Fitting an antibody to a helix-turn-helix regulator

This site asks a binder to handle several kinds of chemistry at once. Its helices mix greasy side chains with charged ones, its strands expose backbone groups that need hydrogen-bond partners, and an adjoining loop is rich in proline and serine. The target is a helix-turn-helix transcriptional regulator from Actinomycetes, and the binder is an antibody Fv.

Target sequence: MARATAPRKHSARPAPPRKRRYRERSGLTAALDVVGERWTLLLVRELLRAPRRYGELLEALPGIGTNLLVNRVRDLEAAGVLRRVLAPSPQSAVVYELTDRGRTLGPAVDALEAWGDASIDR

Starting antibody: VH: QVQLQESGAGLVKPSETLSLTCGVAGGLSKDYVWSWIRQPPGKGLEWIGEIWYSGRTNYNPSLKSRVTISVDTSKSQFSLKLSSVTAADTAVYYCARINRYKPEIGAFQYWGQGTLVTVSS VL: DIQMTQSPSILSASVGDRVTITCRASQSIFMNLAWYQQKPGKAPTLVIYDARNLQSGVPSRFSGTESGTEFTLTISSLQPDDFATYYCQQYISAPTTFGQGTKLEIK

Computed backbone of the complex, before any changes:
Amino acid sequence: MARATAPRKHSARPAPPRKRRYRERSGLTAALDVVGERWTLLLVRELLRAPRRYGELLEALPGIGTNLLVNRVRDLEAAGVLRRVLAPSPQSAVVYELTDRGRTLGPAVDALEAWGDASIDR
Amino acid sequence: QVQLQESGAGLVKPSETLSLTCGVAGGLSKDYVWSWIRQPPGKGLEWIGEIWYSGRTNYNPSLKSRVTISVDTSKSQFSLKLSSVTAADTAVYYCARINRYKPEIGAFQYWGQGTLVTVSS
Amino acid sequence: DIQMTQSPSILSASVGDRVTITCRASQSIFMNLAWYQQKPGKAPTLVIYDARNLQSGVPSRFSGTESGTEFTLTISSLQPDDFATYYCQQYISAPTTFGQGTKLEIK
Repeated sequence: MARATAPRKHSARPAPPRKRRYRERSGLTAALDVVGERWTLLLVRELLRAPRRYGELLEALPGIGTNLLVNRVRDLEAAGVLRRVLAPSPQSAVVYELTDRGRTLGPAVDALEAWGDASIDR
Repeated sequence: QVQLQESGAGLVKPSETLSLTCGVAGGLSKDYVWSWIRQPPGKGLEWIGEIWYSGRTNYNPSLKSRVTISVDTSKSQFSLKLSSVTAADTAVYYCARINRYKPEIGAFQYWGQGTLVTVSS
Repeated sequence: DIQMTQSPSILSASVGDRVTITCRASQSIFMNLAWYQQKPGKAPTLVIYDARNLQSGVPSRFSGTESGTEFTLTISSLQPDDFATYYCQQYISAPTTFGQGTKLEIK
């Protein structure tokens, strides 16, 4: 008695490792997909204060490794939160700055900081 | 579509001033930084300097005492003057342009064809 | 000033080979590195910008990687058109500087 075999649908190449994704699809999970990693909101806060050169970002985020900072910057650039521009002074250099969209994170960063400040006081 | 074209004398005597002009088809704007880069025969690339729409310049420290870069927005041109030349300044001279805001920022996407300048008595 | 050191200076390879050229920066340049191809008598042409982004029109056999201050250009299957000299460039700050070049020779 012959058994039928299911046809092979397709050969899938193994996908690259993916970031964990939230099952919930909402504005909050969309925001967390962009800013939910360690160091990311601290980086955004520094750029809310001023455009920064790479060395200034390293100094402002003590303990971040250089490879991790590169990864955070690339992720935020790909998400349209920050961009690189060539600035003229004091020497021509690449600086990192928030886009218009990235600057709209300001109130969210402020709210998180206020919430955290209340926790520190107790 | 942007095209860059170098022009100027191909032969310069020692101790004189090398002078080149780069014409920019498609025009000039504040979004751009314009650069000169040179390559001695058989050797690598050396950045000479740049000029911004505001007129601000940045020069390679190795050359800064002898270099002047200027821009003429009415003619869509920028220029290089290199004073007190010697045989060591014999090179192909390229003009190049960067858009300050494009993803290729800092990289030279657009180059002129280059012009050989020979310093010889 | 930021020094860019390329290796090797000369690389001989055959059509179909996978080749890798390395550029090391003397200090962190973050991701601000470009690769150029230059054929004899021609201006350099941009191959890779931002360390790993292919310039428009560049064949997909070209790729770039970065780790710390070390950057690579890889051609996965060398074609006759790829015979050229390759330069890296840092552009994190002026003076922008180039590696000394790698001449890729077809055996």

However plausible they look, all structures and binding effects here are computed, not measured. Numbering runs sequentially along each chain, and antibody residues are marked heavy or light. Each candidate is built on the current lead, the best design so far, and compared with it.

What does light F30M do in CDR-L1? It is predicted to improve binding. Methionine lies against the same target residues as phenylalanine: Y54, L69, V70, V73 and Y96. Elsewhere, light D50 loses its salt bridge to target R74. These contacts do not explain the gain, though a flexible chain may fit the hydrophobic patch more comfortably than a ring. This candidate becomes the current lead.

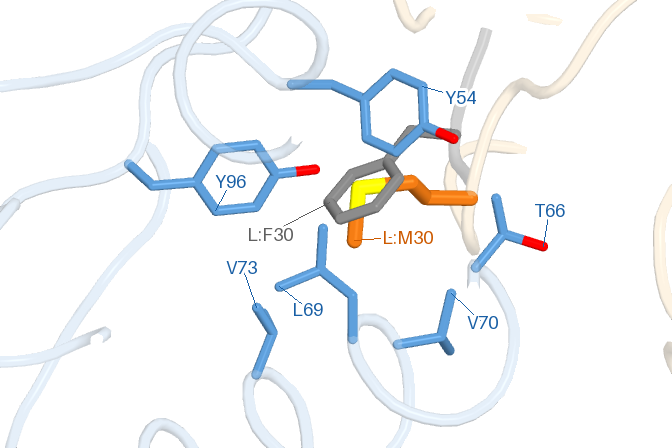
Light F30M beside target Y54, L69, V70, V73 and Y96, with the old side chain gray, the new one orange and the target blue. Here and below, any dashes link polar atoms that lie close in one sampled model; the text goes by what most predictions agree on, which may be fewer bonds.

How does light A94K fare in CDR-L3? Predicted affinity is far lower. Alanine rests against target S92, and their backbones share a hydrogen bond. With lysine, the antibody cannot be placed reliably, perhaps because a long, charged chain does not fit so close to the target's loop. Alanine stays.

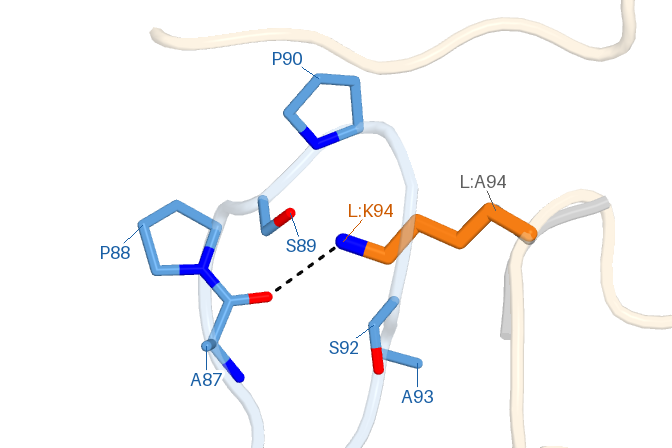
Light A94K with target P88, S89, P90, S92 and A93.

What about reversing a charge in CDR-H3 with heavy R100D? This is expected to reduce affinity sharply, so arginine is kept. It hydrogen-bonds to the backbone of target L86 through both its own backbone and its side chain. Aspartate is shorter and cannot donate a side-chain hydrogen bond, but the candidate has no trustworthy structure to show whether that is the cause.

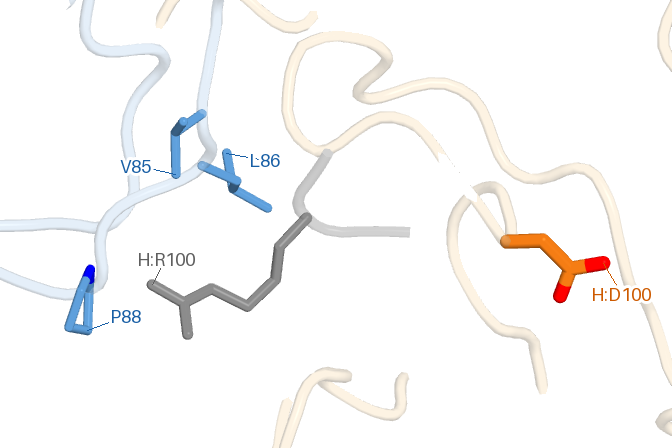
Heavy R100D, laid onto the earlier design's pose, near target V85, L86 and P88.

Does a polar ring suit CDR-L3, as in light A94H? The candidate is expected to be a much weaker binder and is set aside. Alanine's close pairing with target S92 gives way to an uncertain docking. Histidine is mostly uncharged, so size looks like a better explanation than charge for what it shares with lysine.

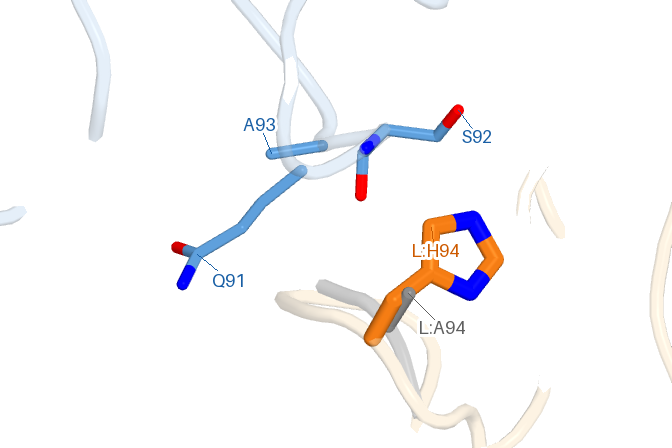
Light A94H next to target Q91, S92 and A93.

What happens with heavy W52K in CDR-H2? It is predicted to impair binding severely. Tryptophan covers target L86, A87 and P88, where a strand runs into the loop, while the lysine version finds no convincing placement. A thin, charged chain is probably a poor substitute for a broad ring on this nonpolar surface. The current lead stands.

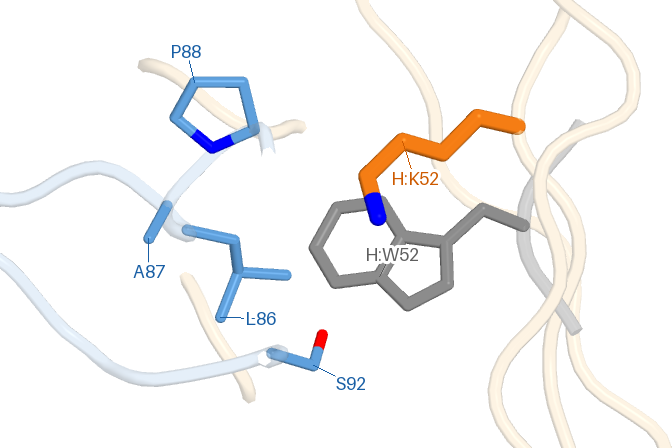
Heavy W52K with target L86, A87, P88 and S92.

Does removing a hydroxyl from CDR-H3 with heavy Y101F matter? Predicted affinity is about the same. Both rings lean on target V85, which suggests that the hydroxyl adds little to this contact. Tyrosine is retained.

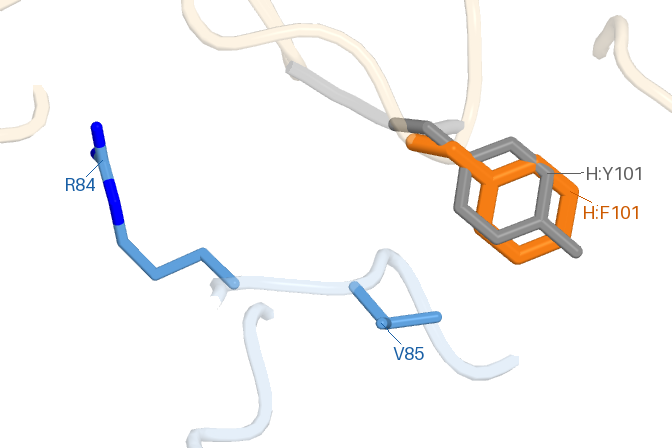
Heavy Y101F near target R84 and V85, with the old binder laid onto the new pose.

And what of light A94Y in CDR-L3? It is expected to reduce affinity greatly and is dropped. No dependable complex emerges to compare with alanine's hold on target S92. Lysine, histidine and tyrosine differ in chemistry but are all much larger than alanine, which strengthens the case that space is tight here.

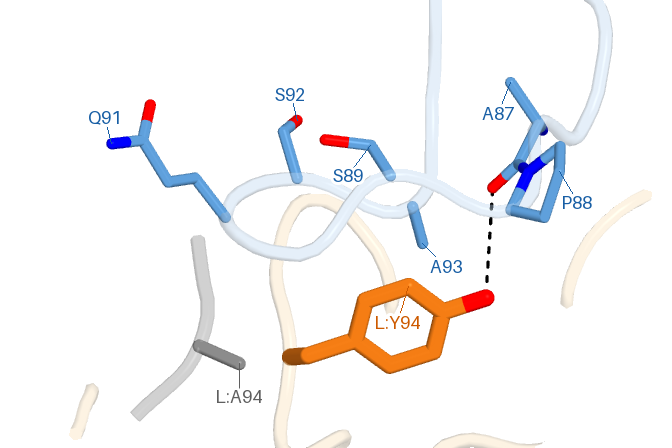
Light A94Y among target A87, P88, S89, Q91, S92 and A93.

How do light M30F and light N32F work together in CDR-L1? Predicted affinity is much lower. The restored light F30 keeps methionine's contacts except target V73. Light F32 touches target V94 and Y96 but gives up asparagine's hydrogen bonds to R84 and Y96. Light S28, M31 and G68 also lose contacts with target Y54, R84 and N67, respectively. The two rings may crowd the loop, although their shares of the loss cannot be separated. Neither is kept.

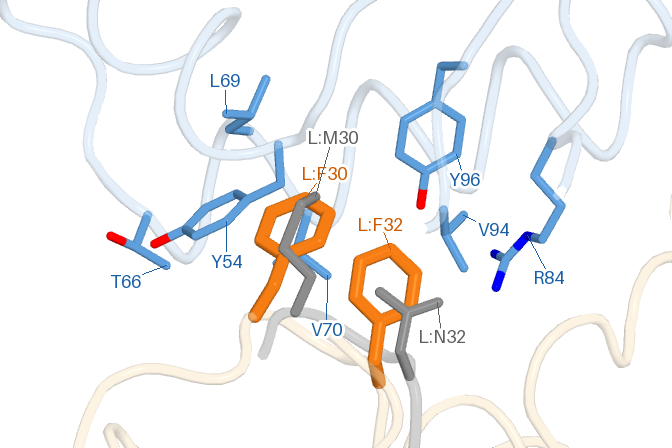
Light M30F and light N32F with target Y54, L69, V70, R84, V94 and Y96.

What follows from pairing heavy W52I with light M30E? The pair is predicted to impair binding heavily, and the current lead is unchanged. Tryptophan normally covers target L86 through P88, and methionine the patch around target L69, but this candidate's binding mode is unresolved. A lost ring, a charge on a greasy surface or both could be responsible.

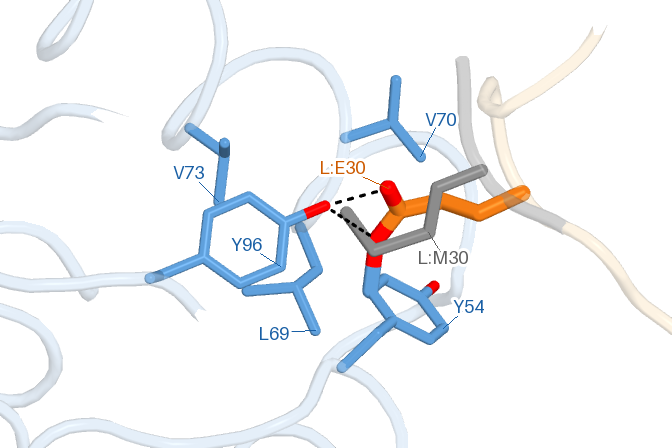
Light M30E beside target Y54, L69, V70, V73 and Y96.

What does an acid do in CDR-L1, with light N32E? It is expected to enhance affinity. Asparagine hydrogen-bonds to target R84 and Y96. Glutamate keeps the bond to Y96, forms a salt bridge with R84, and rests against target R84 and V94. Its charge and extra reach probably account for the gain, which comes even though the side chain of heavy R100 loses its bond to the target L86 backbone. This is now the current lead.

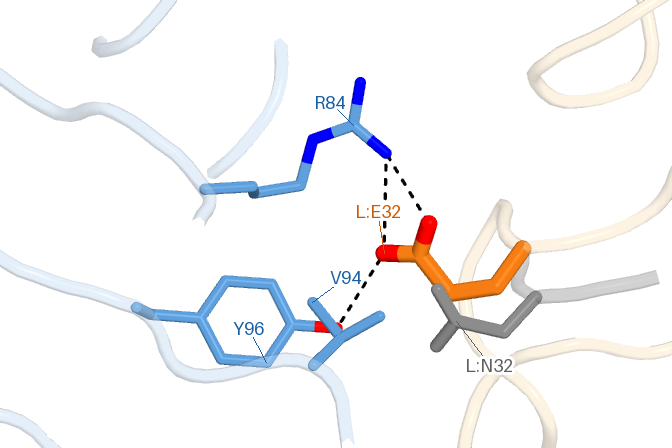
Light N32E with target R84, V94 and Y96.

What if heavy N58G removes a side chain from CDR-H2? Predicted binding is essentially unchanged. Asparagine hydrogen-bonds to the backbone of target P88, whereas glycine makes no lasting contact. That bond seems to be worth little, possibly because water can replace it. The current lead keeps asparagine.

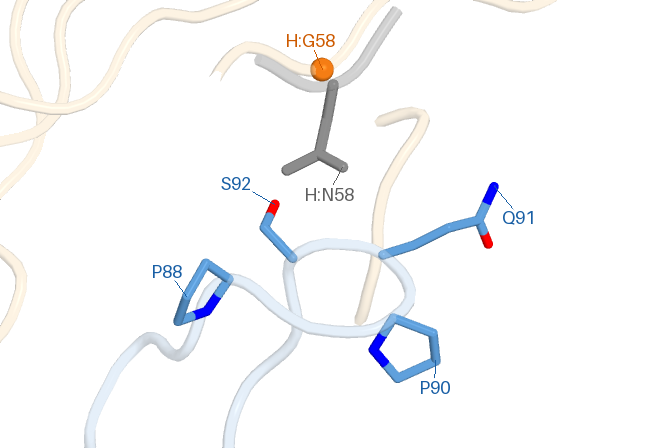
Heavy N58G near target P88, P90, Q91 and S92.

How do heavy W52F and light E32D perform as a pair? This candidate is expected to be a far weaker binder. Phenylalanine keeps tryptophan's contacts with target A87, P88 and S92 but misses L86. Aspartate keeps the salt bridge to target R84 but loses glutamate's packing and its bond to target Y96. Light M30 also slips off target V73 and Y96, and light D50 comes near the like-charged target E77, although heavy R100 regains its side-chain bond. Both replacements may simply be too small, but neither can be blamed alone. Both are discarded.

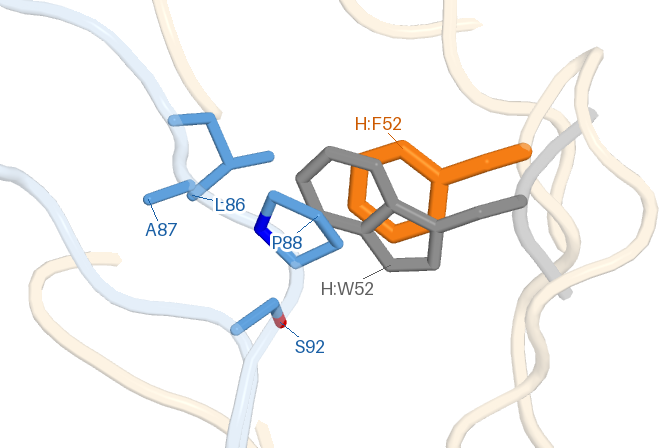
Heavy W52F with target L86, A87, P88 and S92.

What does light M31Y bring to CDR-L1? It leaves predicted affinity about where it was. Tyrosine touches target V73, R74 and R84, as methionine does, and adds a hydrogen bond to target E77. Light A94 also picks up packing against target S92. The new bond may only repay the cost of taking its polar groups out of water. The current lead stays as it is.

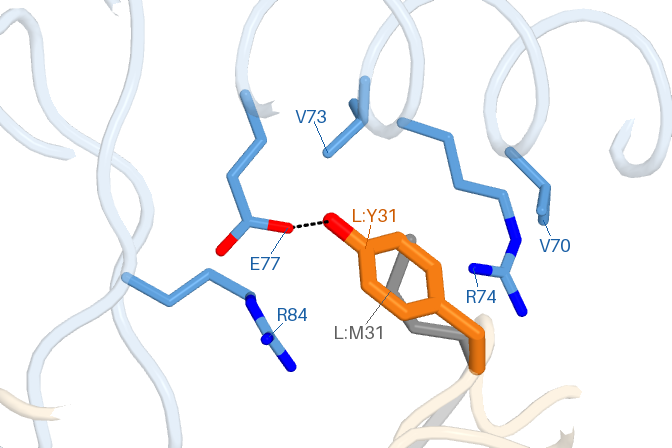
Light M31Y among target V70, V73, R74, E77 and R84.

How does light I92D affect CDR-L3? It is predicted to impair binding. Aspartate preserves isoleucine's contact with target Y54 and its backbone bond to target V94, and adds a salt bridge to target R53. Hydrogen bonds from CDR-L1 to target Y54 rearrange, and heavy R56 stops touching target S89. The contacts give no clear cause, though partly burying a charge may cost more than the bridge returns. Isoleucine remains.

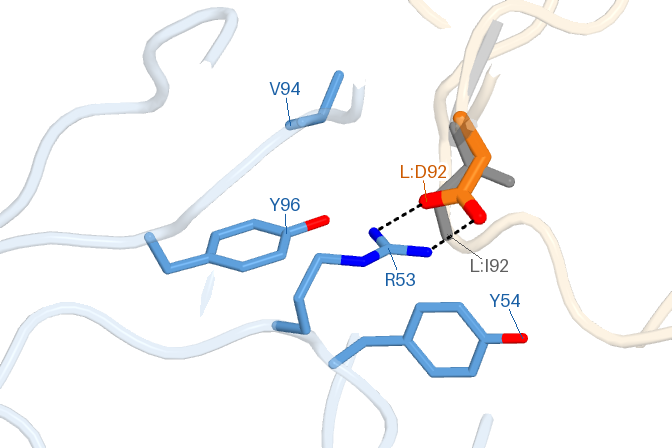
Light I92D with target R53, Y54, V94 and Y96.

What comes of combining light M31Y with light T96W in CDR-L3? The result is expected to be a stronger binder. Threonine has no consistent target contact, while tryptophan reaches target L86 and S92. Tyrosine again bonds to target E77. Heavy N58 and light A94 gain contacts with target S92, while light E32 loses its packing on target R84 and light D50 sits near target E77. Since light M31Y alone makes little difference, the gain probably comes from tryptophan filling unused space, with or without help from tyrosine. Both mutations enter the current lead.

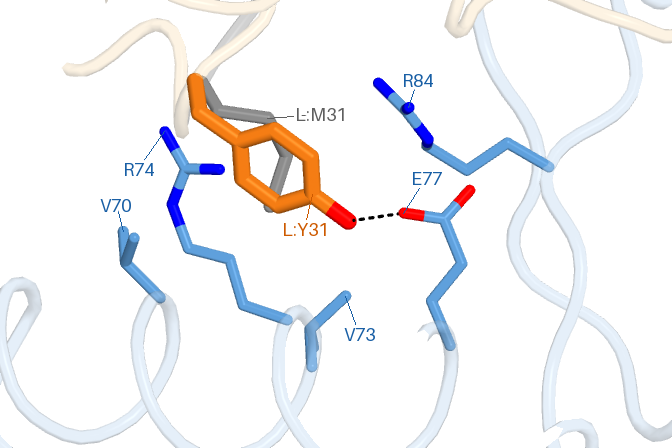
Light M31Y, from the paired candidate, with target V70, V73, R74, E77 and R84.

Does heavy K30S in CDR-H1 make a difference? No real change in affinity is predicted. Neither lysine nor serine stays in contact with the target, which fits that result, and lysine is kept.

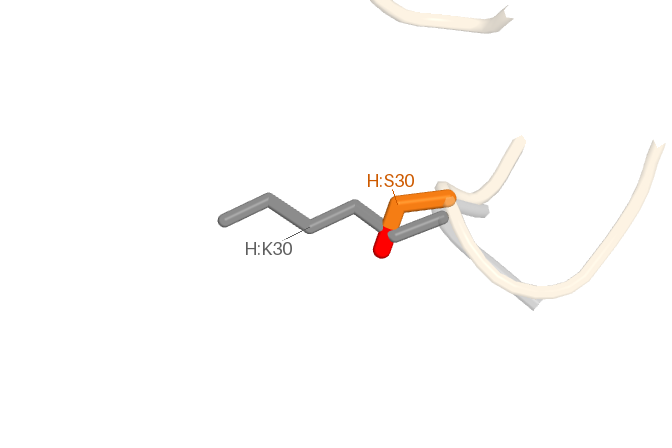
Heavy K30S, with no target residue close enough to be drawn.

The best design overall carries light F30M, M31Y, N32E and T96W, with the heavy chain unchanged. Its predicted affinity is far higher than that of the starting antibody, and its interface is modelled with confidence.

Final antibody: VH: QVQLQESGAGLVKPSETLSLTCGVAGGLSKDYVWSWIRQPPGKGLEWIGEIWYSGRTNYNPSLKSRVTISVDTSKSQFSLKLSSVTAADTAVYYCARINRYKPEIGAFQYWGQGTLVTVSS VL: DIQMTQSPSILSASVGDRVTITCRASQSIMYELAWYQQKPGKAPTLVIYDARNLQSGVPSRFSGTESGTEFTLTISSLQPDDFATYYCQQYISAPWTFGQGTKLEIK

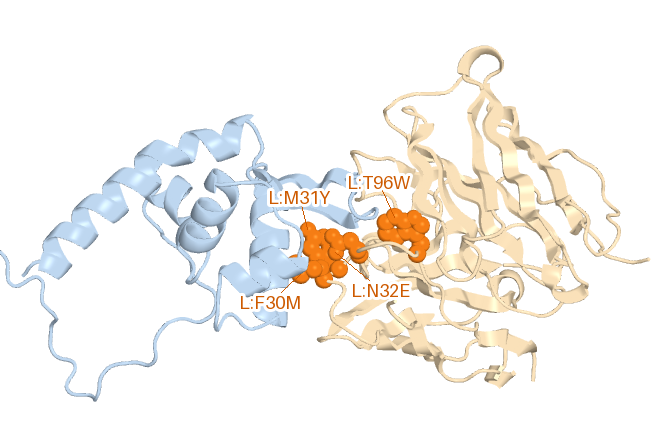
The whole final complex, with the target pale blue, the binder pale orange and the side chains that differ from the start as orange spheres.

On this target, the predictions favor a flexible hydrophobic side chain at light 30, where methionine meets target Y54, L69, V70, V73 and Y96. At light 32 they favor glutamate, an acid long enough to pair with target R84 while bonding to target Y96. Around target L86 and the adjoining loop, they favor broad aromatic surfaces, supplied by tryptophans at heavy 52 and light 96.

Backbone hydrogen bonds to target L86, S92 and V94 complete the core of the modelled interface. The positions that make them do best with arginine at heavy 100, a small alanine at light 94 and a nonpolar isoleucine at light 92. Heavy 30, 58 and 101 and light 31 tolerate the replacements tried.

The predictions argue against bulk at light 94, lysine at heavy 52, and aspartate at heavy 100 or light 92. Less certainly, because the evidence comes from paired mutations, they also disfavor smaller hydrophobic residues at heavy 52, an acid at light 30, and a ring or shorter acid at light 32. An extra hydrogen bond or salt bridge does not by itself raise predicted affinity, so the side chain that makes it should also suit the size and polarity of its surroundings.